Interviewer: A lone tyrosine stands out in this mostly helical site on the target, a type I restriction enzyme endonuclease domain-containing protein from Fannyhessea vaginae.

The target sequence is: MNLMDLMNLANQMSHEEQRYVLEGFTSDEELSLYDMLFRDNLSKADIKKLKEVVVTLLQKIKNKISEFNHWTDKQQTKASIDNLIRDTLWTELPKCCDEDSISMCRQQIYGYVYTRYRAVA

The starting 66-residue minibinder is: MSRMERLTARLKRLYAEQARLKAEYARRFPGKSPFFADPPQRKFRKRIVRVLAKILRTVAKIKKLL

Backbone model:
Amino acid sequence: MNLMDLMNLANQMSHEEQRYVLEGFTSDEELSLYDMLFRDNLSKADIKKLKEVVVTLLQKIKNKISEFNHWTDKQQTKASIDNLIRDTLWTELPKCCDEDSISMCRQQIYGYVYTRYRAVA
Amino acid sequence: MSRMERLTARLKRLYAEQARLKAEYARRFPGKSPFFADPPQRKFRKRIVRVLAKILRTVAKIKKLL
Repeated sequence: MNLMDLMNLANQMSHEEQRYVLEGFTSDEELSLYDMLFRDNLSKADIKKLKEVVVTLLQKIKNKISEFNHWTDKQQTKASIDNLIRDTLWTELPKCCDEDSISMCRQQIYGYVYTRYRAVA
Repeated sequence: MSRMERLTARLKRLYAEQARLKAEYARRFPGKSPFFADPPQRKFRKRIVRVLAKILRTVAKIKKLL
């Protein structure tokens, strides 16, 4: 392959795909959670911690959903996912978000997870 | 070696490294769904993403010289 072919191959990536790659995530989903939690006043250490929390939270969500069959069909399984999000944010986020922001982020993340993963299984 | 020649050589090496990593990934995690990826699978994908980020940055540098 010549140089132009190599450059064109890189340009075939969507803007969103390039964005999560450059931010150091492995998926569009990780970036989406990060964007919901990100705040302009975060220190570099807080941003690093936030990225770790995002990766851990998404893994926990996927693992929990895999335990259920059609998790959106039952109130108990939906509540399990919602509570997992709340508990993870409450215990693991740095002091970058206040309590009101955590509540809003929980709701935003749950809505994203509901929409994105309702067809899994 | 000129700056363009150095960046072009780097870009070629990065694509070769990406190909090696993708082949190793296929051997270690055959047929596994990305949705149910466990931590070792994600950790390996992170290595591939780091190379891809370097590719994107190298392309950006080459574009500035063109």

Designer: All structures and binding effects here are computed estimates, untested by experiment. That tyrosine, target Tyr117, meets the loop between the binder's two helices.

Interviewer: In the first trial, is Leu52Ala a downgrade from the starting design?

Designer: Yes, a large predicted downgrade. Leu52, in the binder's second helix, rests against target Met13 and Val21. With alanine, no reliable bound arrangement emerges, suggesting that a methyl group cannot fill this greasy space.

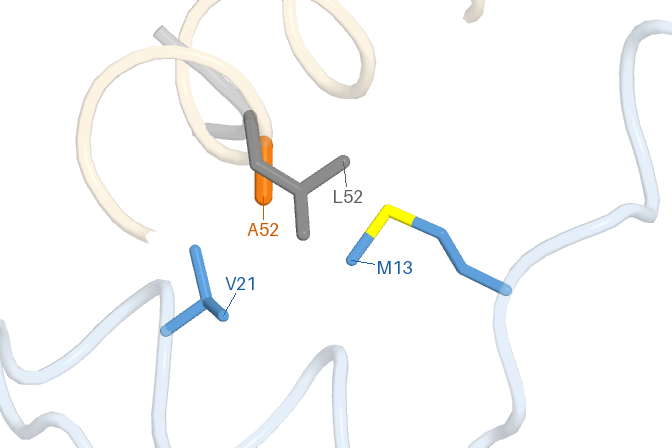
Leu52Ala beside target Met13 and Val21, with the old side chain gray, the new one orange and target residues blue. In every panel, a dashed line is a polar contact in that particular model; the text counts only contacts that most of the models share.

Interviewer: What's the binding verdict on Leu56Trp?

Designer: Unfavorable, with much weaker predicted binding. One turn along, Leu56 nestles among target Met13, Gln18, Val21 and Leu22. Tryptophan leaves the binder's placement uncertain, perhaps because its double ring is too bulky.

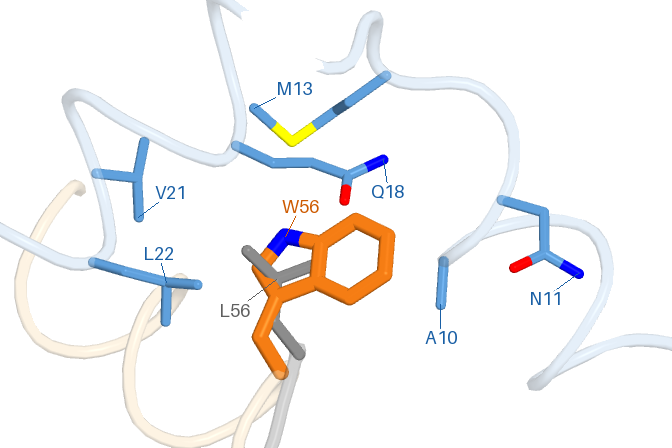
Leu56Trp with target Met13, Gln18, Val21 and Leu22.

Interviewer: Does the Val59Tyr variant hold onto the target as well?

Designer: No, it is predicted to hold less well. Val59, in the second helix, touches target Met7. Tyrosine adds target Ala10 and Asn11, hydrogen bonding to the latter. But binder Leu52 loses target Met13, and binder Lys63 loses target Met7 and its own bond to Asn11, so the ring may displace its neighbors.

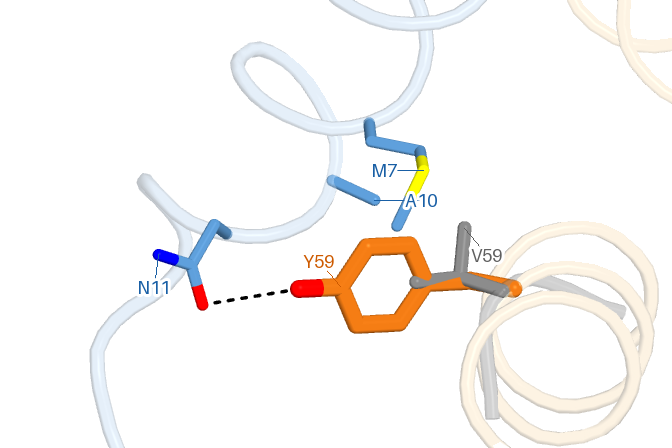
Val59Tyr with target Met7, Ala10 and Asn11.

Interviewer: Would Tyr15Leu outcompete the starting design?

Designer: No, it is predicted to lose. Tyr15, in the first helix, lies against target Leu6 and Leu9 and hydrogen bonds to the backbone of target Leu6 and Ala10. Leucine keeps only the packing with Leu6, apparently lacking the reach.

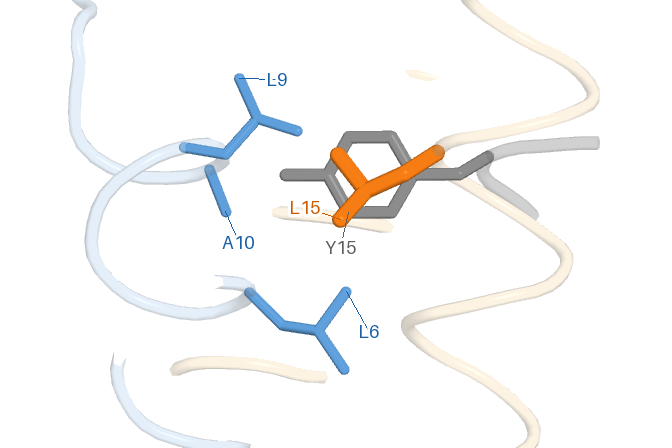
Tyr15Leu with target Leu6, Leu9 and Ala10.

Interviewer: Would I regret ordering Tyr15Phe?

Designer: No, it improves predicted binding and becomes the current lead. Phenylalanine gives up the hydrogen bonds but covers target Leu6, Leu9 and Ala10. This nonpolar patch seems to suit a ring without a hydroxyl.

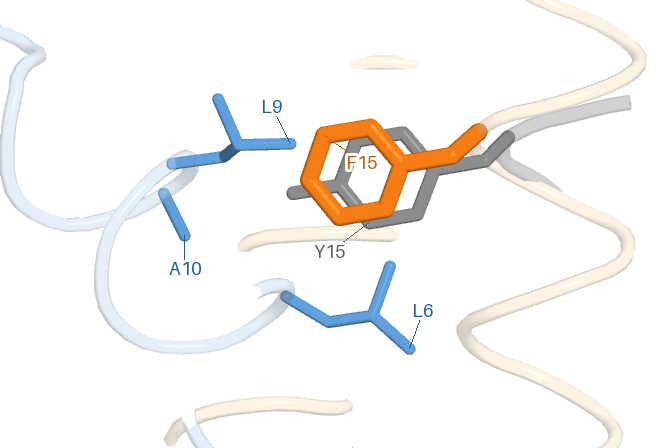
Tyr15Phe with target Leu6, Leu9 and Ala10.

Interviewer: Is Lys63Ile a downgrade from the current lead?

Designer: Yes, a large one in the predictions. Both side chains touch target Met7 from the end of the second helix. Elsewhere, binder Thr8 loses target Leu3 and binder Arg45 loses target Thr26. The binder may shift, though the local contact doesn't explain why.

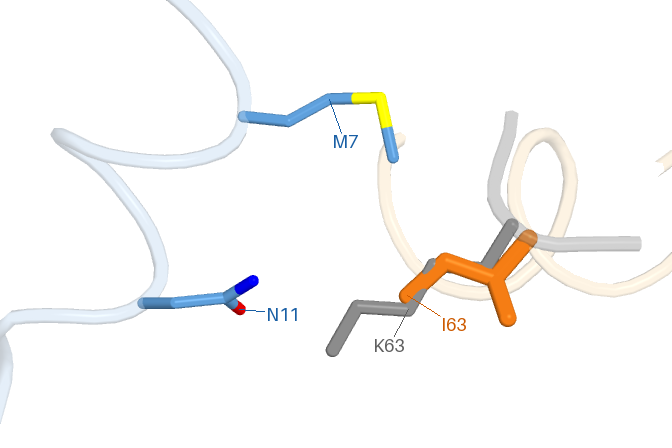
Lys63Ile with target Met7 and Asn11.

Interviewer: What's the verdict on Val59Tyr, now alongside Phe15?

Designer: Unfavorable, with much weaker modeled binding. Tyrosine again adds target Ala10 and a hydrogen bond to Asn11, while binder Leu56 loses target Met13 and binder Lys63 loses target Met7. In both backgrounds, its gains come at its neighbors' expense.

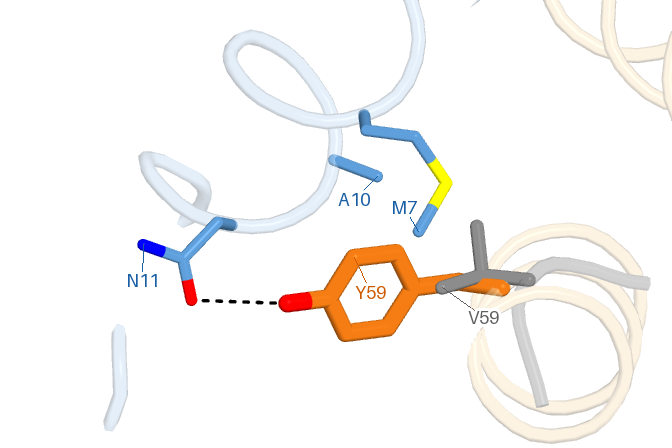
Val59Tyr with target Met7, Ala10 and Asn11.

Interviewer: Does Lys12Arg/Leu56His/Arg57Asp hold on as well?

Designer: No, it is predicted to hold far less well. In the current lead, Lys12 touches target Leu6, Leu56 fills its mostly nonpolar niche, and Arg57 grazes target Leu22. The variant has no dependable placement. Polar histidine in that niche is a plausible cause, but this trial cannot separate the swaps.

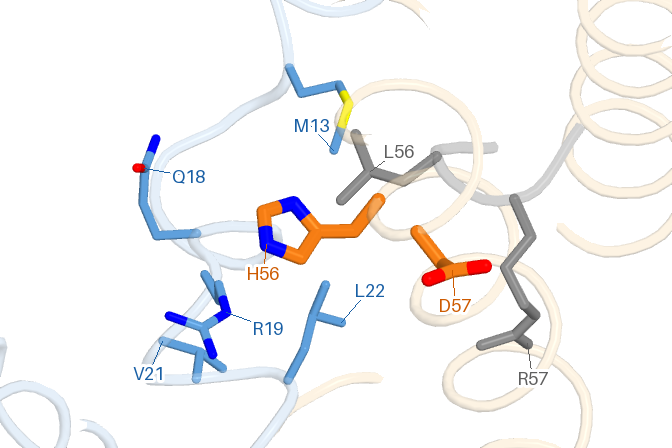
Leu56His/Arg57Asp with target Met13, Gln18, Val21 and Leu22.

Interviewer: Would Leu11Phe outcompete the current lead?

Designer: No, it is expected to lose badly. Leu11 meets target Leu6, and phenylalanine adds target Met1 and Leu9. However, binder Thr8, Lys12 and Phe15 lose target Leu3, Leu6 and Ala10, respectively. The ring may wedge the first helix away.

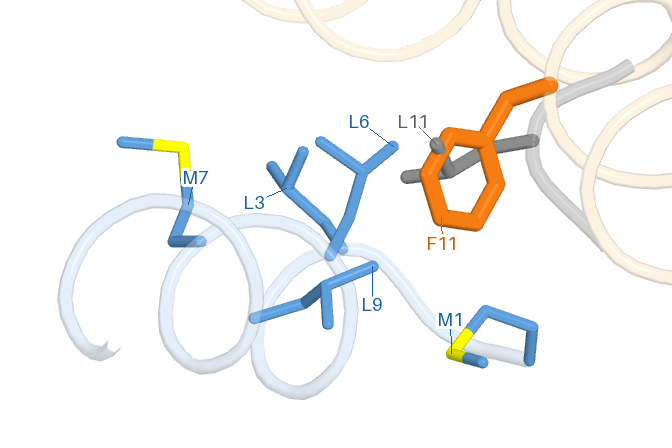
Leu11Phe with target Met1, Leu6 and Leu9.

Interviewer: Would I regret ordering Phe36Arg/Pro40Ala/Arg42Tyr?

Designer: No, predicted binding improves, making this the current lead. In the loop, Phe36 packs against target Ser66 and Val120, whereas arginine only brushes target Asn63, Ser66 and Glu67. Position 40 makes no lasting contact either way. Tyr42, early in the second helix, keeps target Thr26 and Val55 but gives up the salt bridge to Glu30. Binder Ala37 moves its backbone hydrogen bond from target Gln59 to Asn63 and now packs against Gln59. The loop may sit better, but no single swap can take credit.

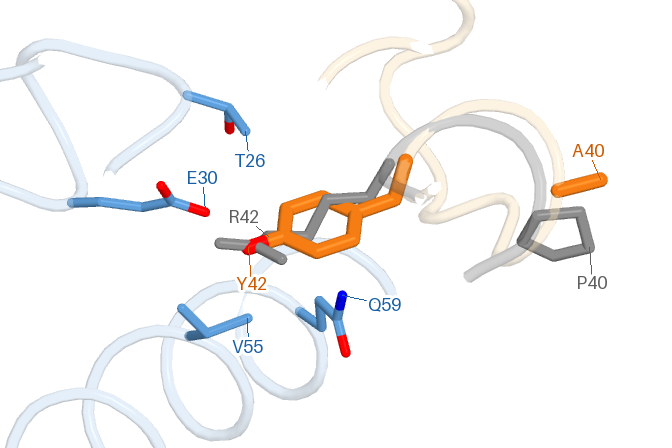
Arg42Tyr/Pro40Ala with target Thr26, Glu30, Val55 and Gln59.

Interviewer: Is Arg45Lys a downgrade?

Designer: No, it is a predicted upgrade and becomes the current lead. Both residues are positive and lean on target Thr26 from the second helix, so the contacts leave the gain unexplained.

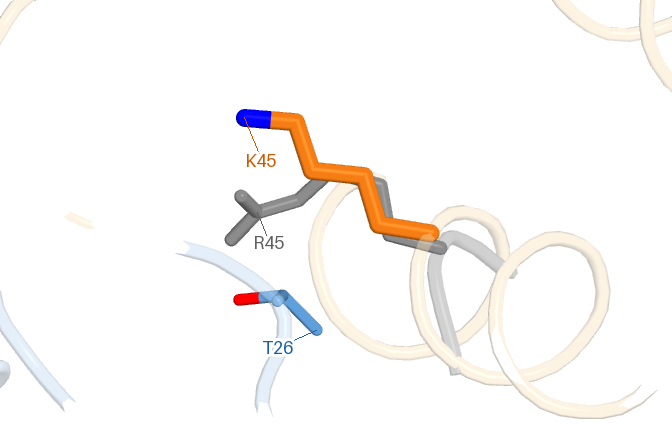
Arg45Lys with target Thr26.

Interviewer: What's the verdict on Lys45His/Leu56Met/Ile62Val?

Designer: Unfavorable, with much weaker predicted binding. All three positions keep their partners, including target Leu3 and Met7 for position 62. Binder Met4 gains target Leu3, but binder Val49 loses target Gly24 and Phe25. The fit at that target loop may loosen, though the responsible swap is unclear.

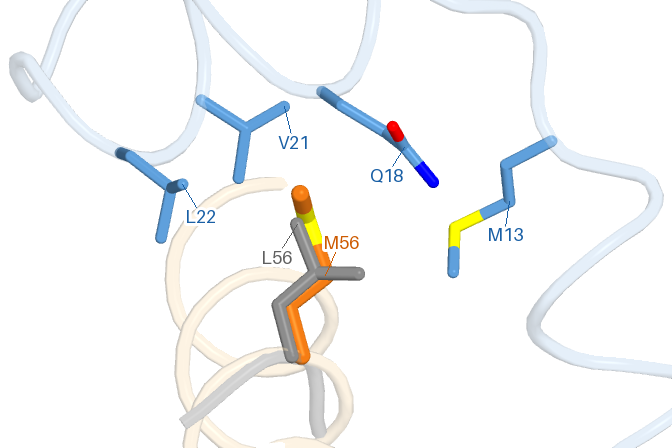
Leu56Met with target Met13, Gln18, Val21 and Leu22.

Interviewer: Does Leu11Met/Phe15Ile/Tyr42His hold on as well?

Designer: Yes, about as well in the predictions, so the current lead stays. Binder Met11 keeps target Leu6, Ile15 trades target Leu9 and Ala10 for Met1, and His42 adds hydrogen bonds to target Thr26 and Glu30. Other contacts come and go, so gains may be masking losses.

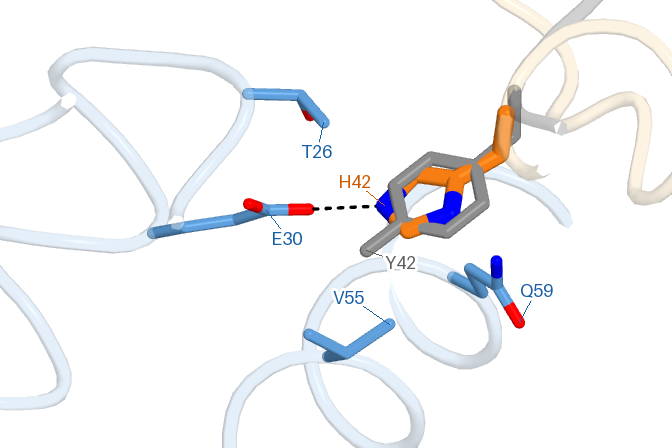
Tyr42His with target Thr26, Glu30, Val55 and Gln59.

Interviewer: Would Phe35Tyr outcompete the current lead?

Designer: No, it is predicted to lose. Phe35, in the binder's loop, sits among target Lys62, Ile65, Tyr117 and Val120. Tyrosine retains only Tyr117, suggesting that its hydroxyl fits poorly in this largely nonpolar pocket.

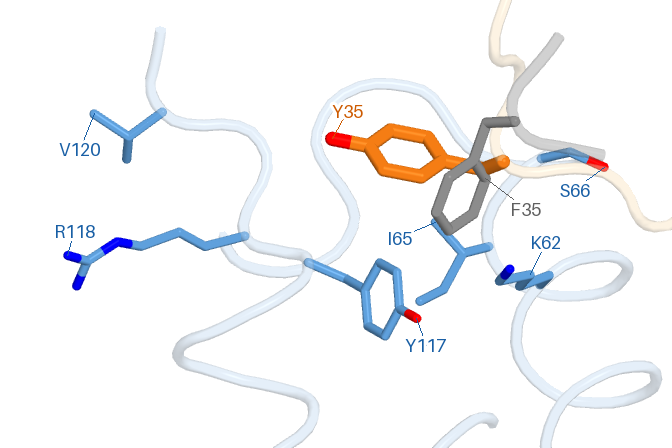
Phe35Tyr with target Lys62, Ile65, Tyr117 and Val120.

Interviewer: Would I regret ordering Met4Lys/Tyr42Val/Lys46Glu?

Designer: Probably, as modeled binding gets worse. Position 4 only skims target Leu3 either way. Val42 gives up target Thr26, Glu30 and Val55 and just grazes Gln59. Glu46 loses lysine's hydrogen bond to the target Gly24 backbone and most of its contact with Thr26. Glutamate cannot donate that bond, but either position's loss could be responsible.

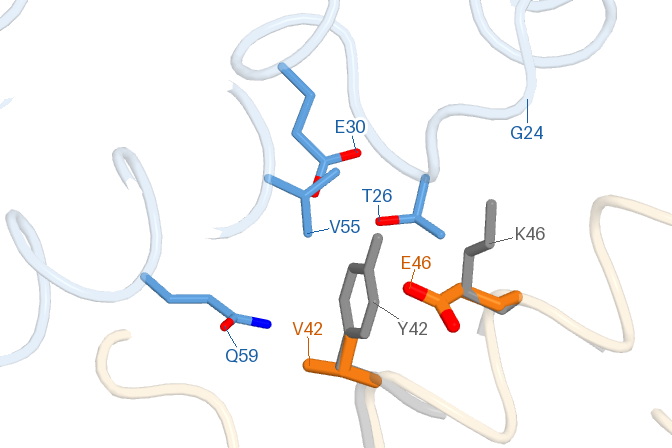
Tyr42Val/Lys46Glu with target Gly24, Thr26, Glu30 and Val55.

Interviewer: Is Lys12Ile a downgrade?

Designer: No, it is essentially a lateral move in the predictions, and Lys12 stays. Both residues touch target Leu6 from the first helix, so this contact seems to need carbon atoms rather than charge.

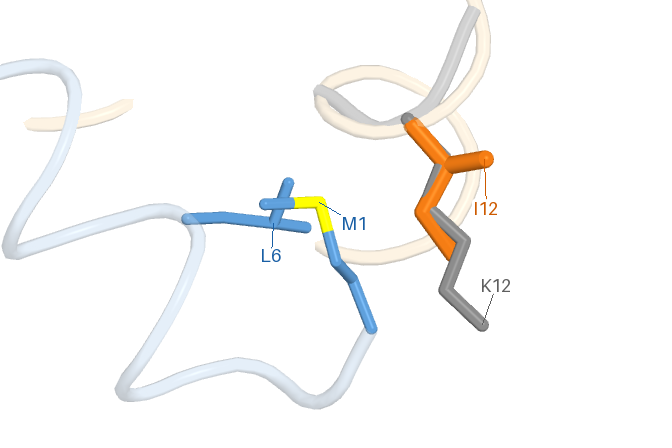
Lys12Ile with target Met1 and Leu6.

Interviewer: What's the verdict on Arg36Phe/Lys46Tyr/Leu56Met?

Designer: Unfavorable, with much weaker predicted binding. Phe36 trades target Asn63 for Ser66, Tyr46 keeps target Thr26 but loses the bond to Gly24, and Met56 loses target Met13. Binder Val49 again parts from target Gly24 and Phe25. Both variants carrying Leu56Met show that loss, which casts suspicion on it without isolating it.

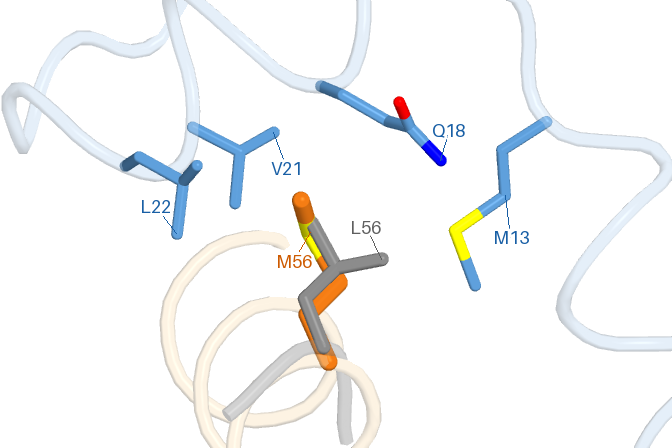
Leu56Met with target Met13, Gln18, Val21 and Leu22.

Interviewer: Which design comes out best overall?

Designer: The one carrying Tyr15Phe/Phe36Arg/Pro40Ala/Arg42Tyr/Arg45Lys, which is predicted to bind far better than the start, with a confidently modeled interface.

Its sequence is: MSRMERLTARLKRLFAEQARLKAEYARRFPGKSPFRADPAQYKFKKRIVRVLAKILRTVAKIKKLL

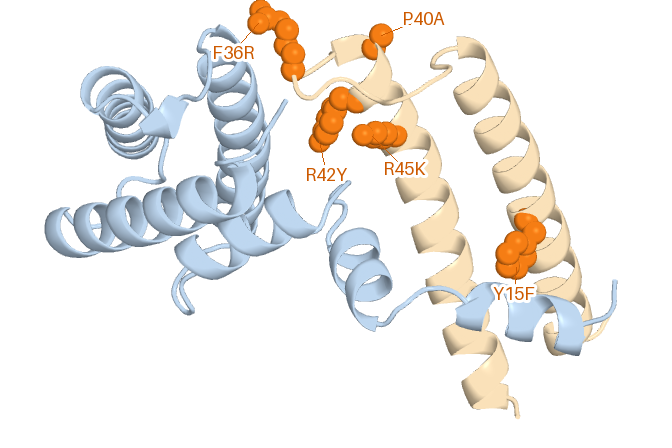
The whole final complex, with the target pale blue, the binder pale orange and the side chains that differ from the start as orange spheres.

Interviewer: So what does this target want from a binder?

Designer: The predictions favor closely fitted nonpolar side chains. That means leucines at binder positions 52 and 56 against the target's Met13 and Val21 patch, a compact valine at 59 against target Met7, and phenylalanines at 15 over target Leu6 and at 35 beside target Tyr117. Around target Thr26, they favor lysine at 45 and, less certainly, a ring at 42 and a hydrogen bond donor such as lysine at 46. Position 12 accepts lysine or isoleucine, while 63 prefers lysine.

They argue against shrinking Leu52, replacing Leu56, putting aromatic rings at 11 or 59, and having hydroxyls on the rings at 15 or 35. On this target, a new contact appears to be a poor bargain when it dislodges the ones around it.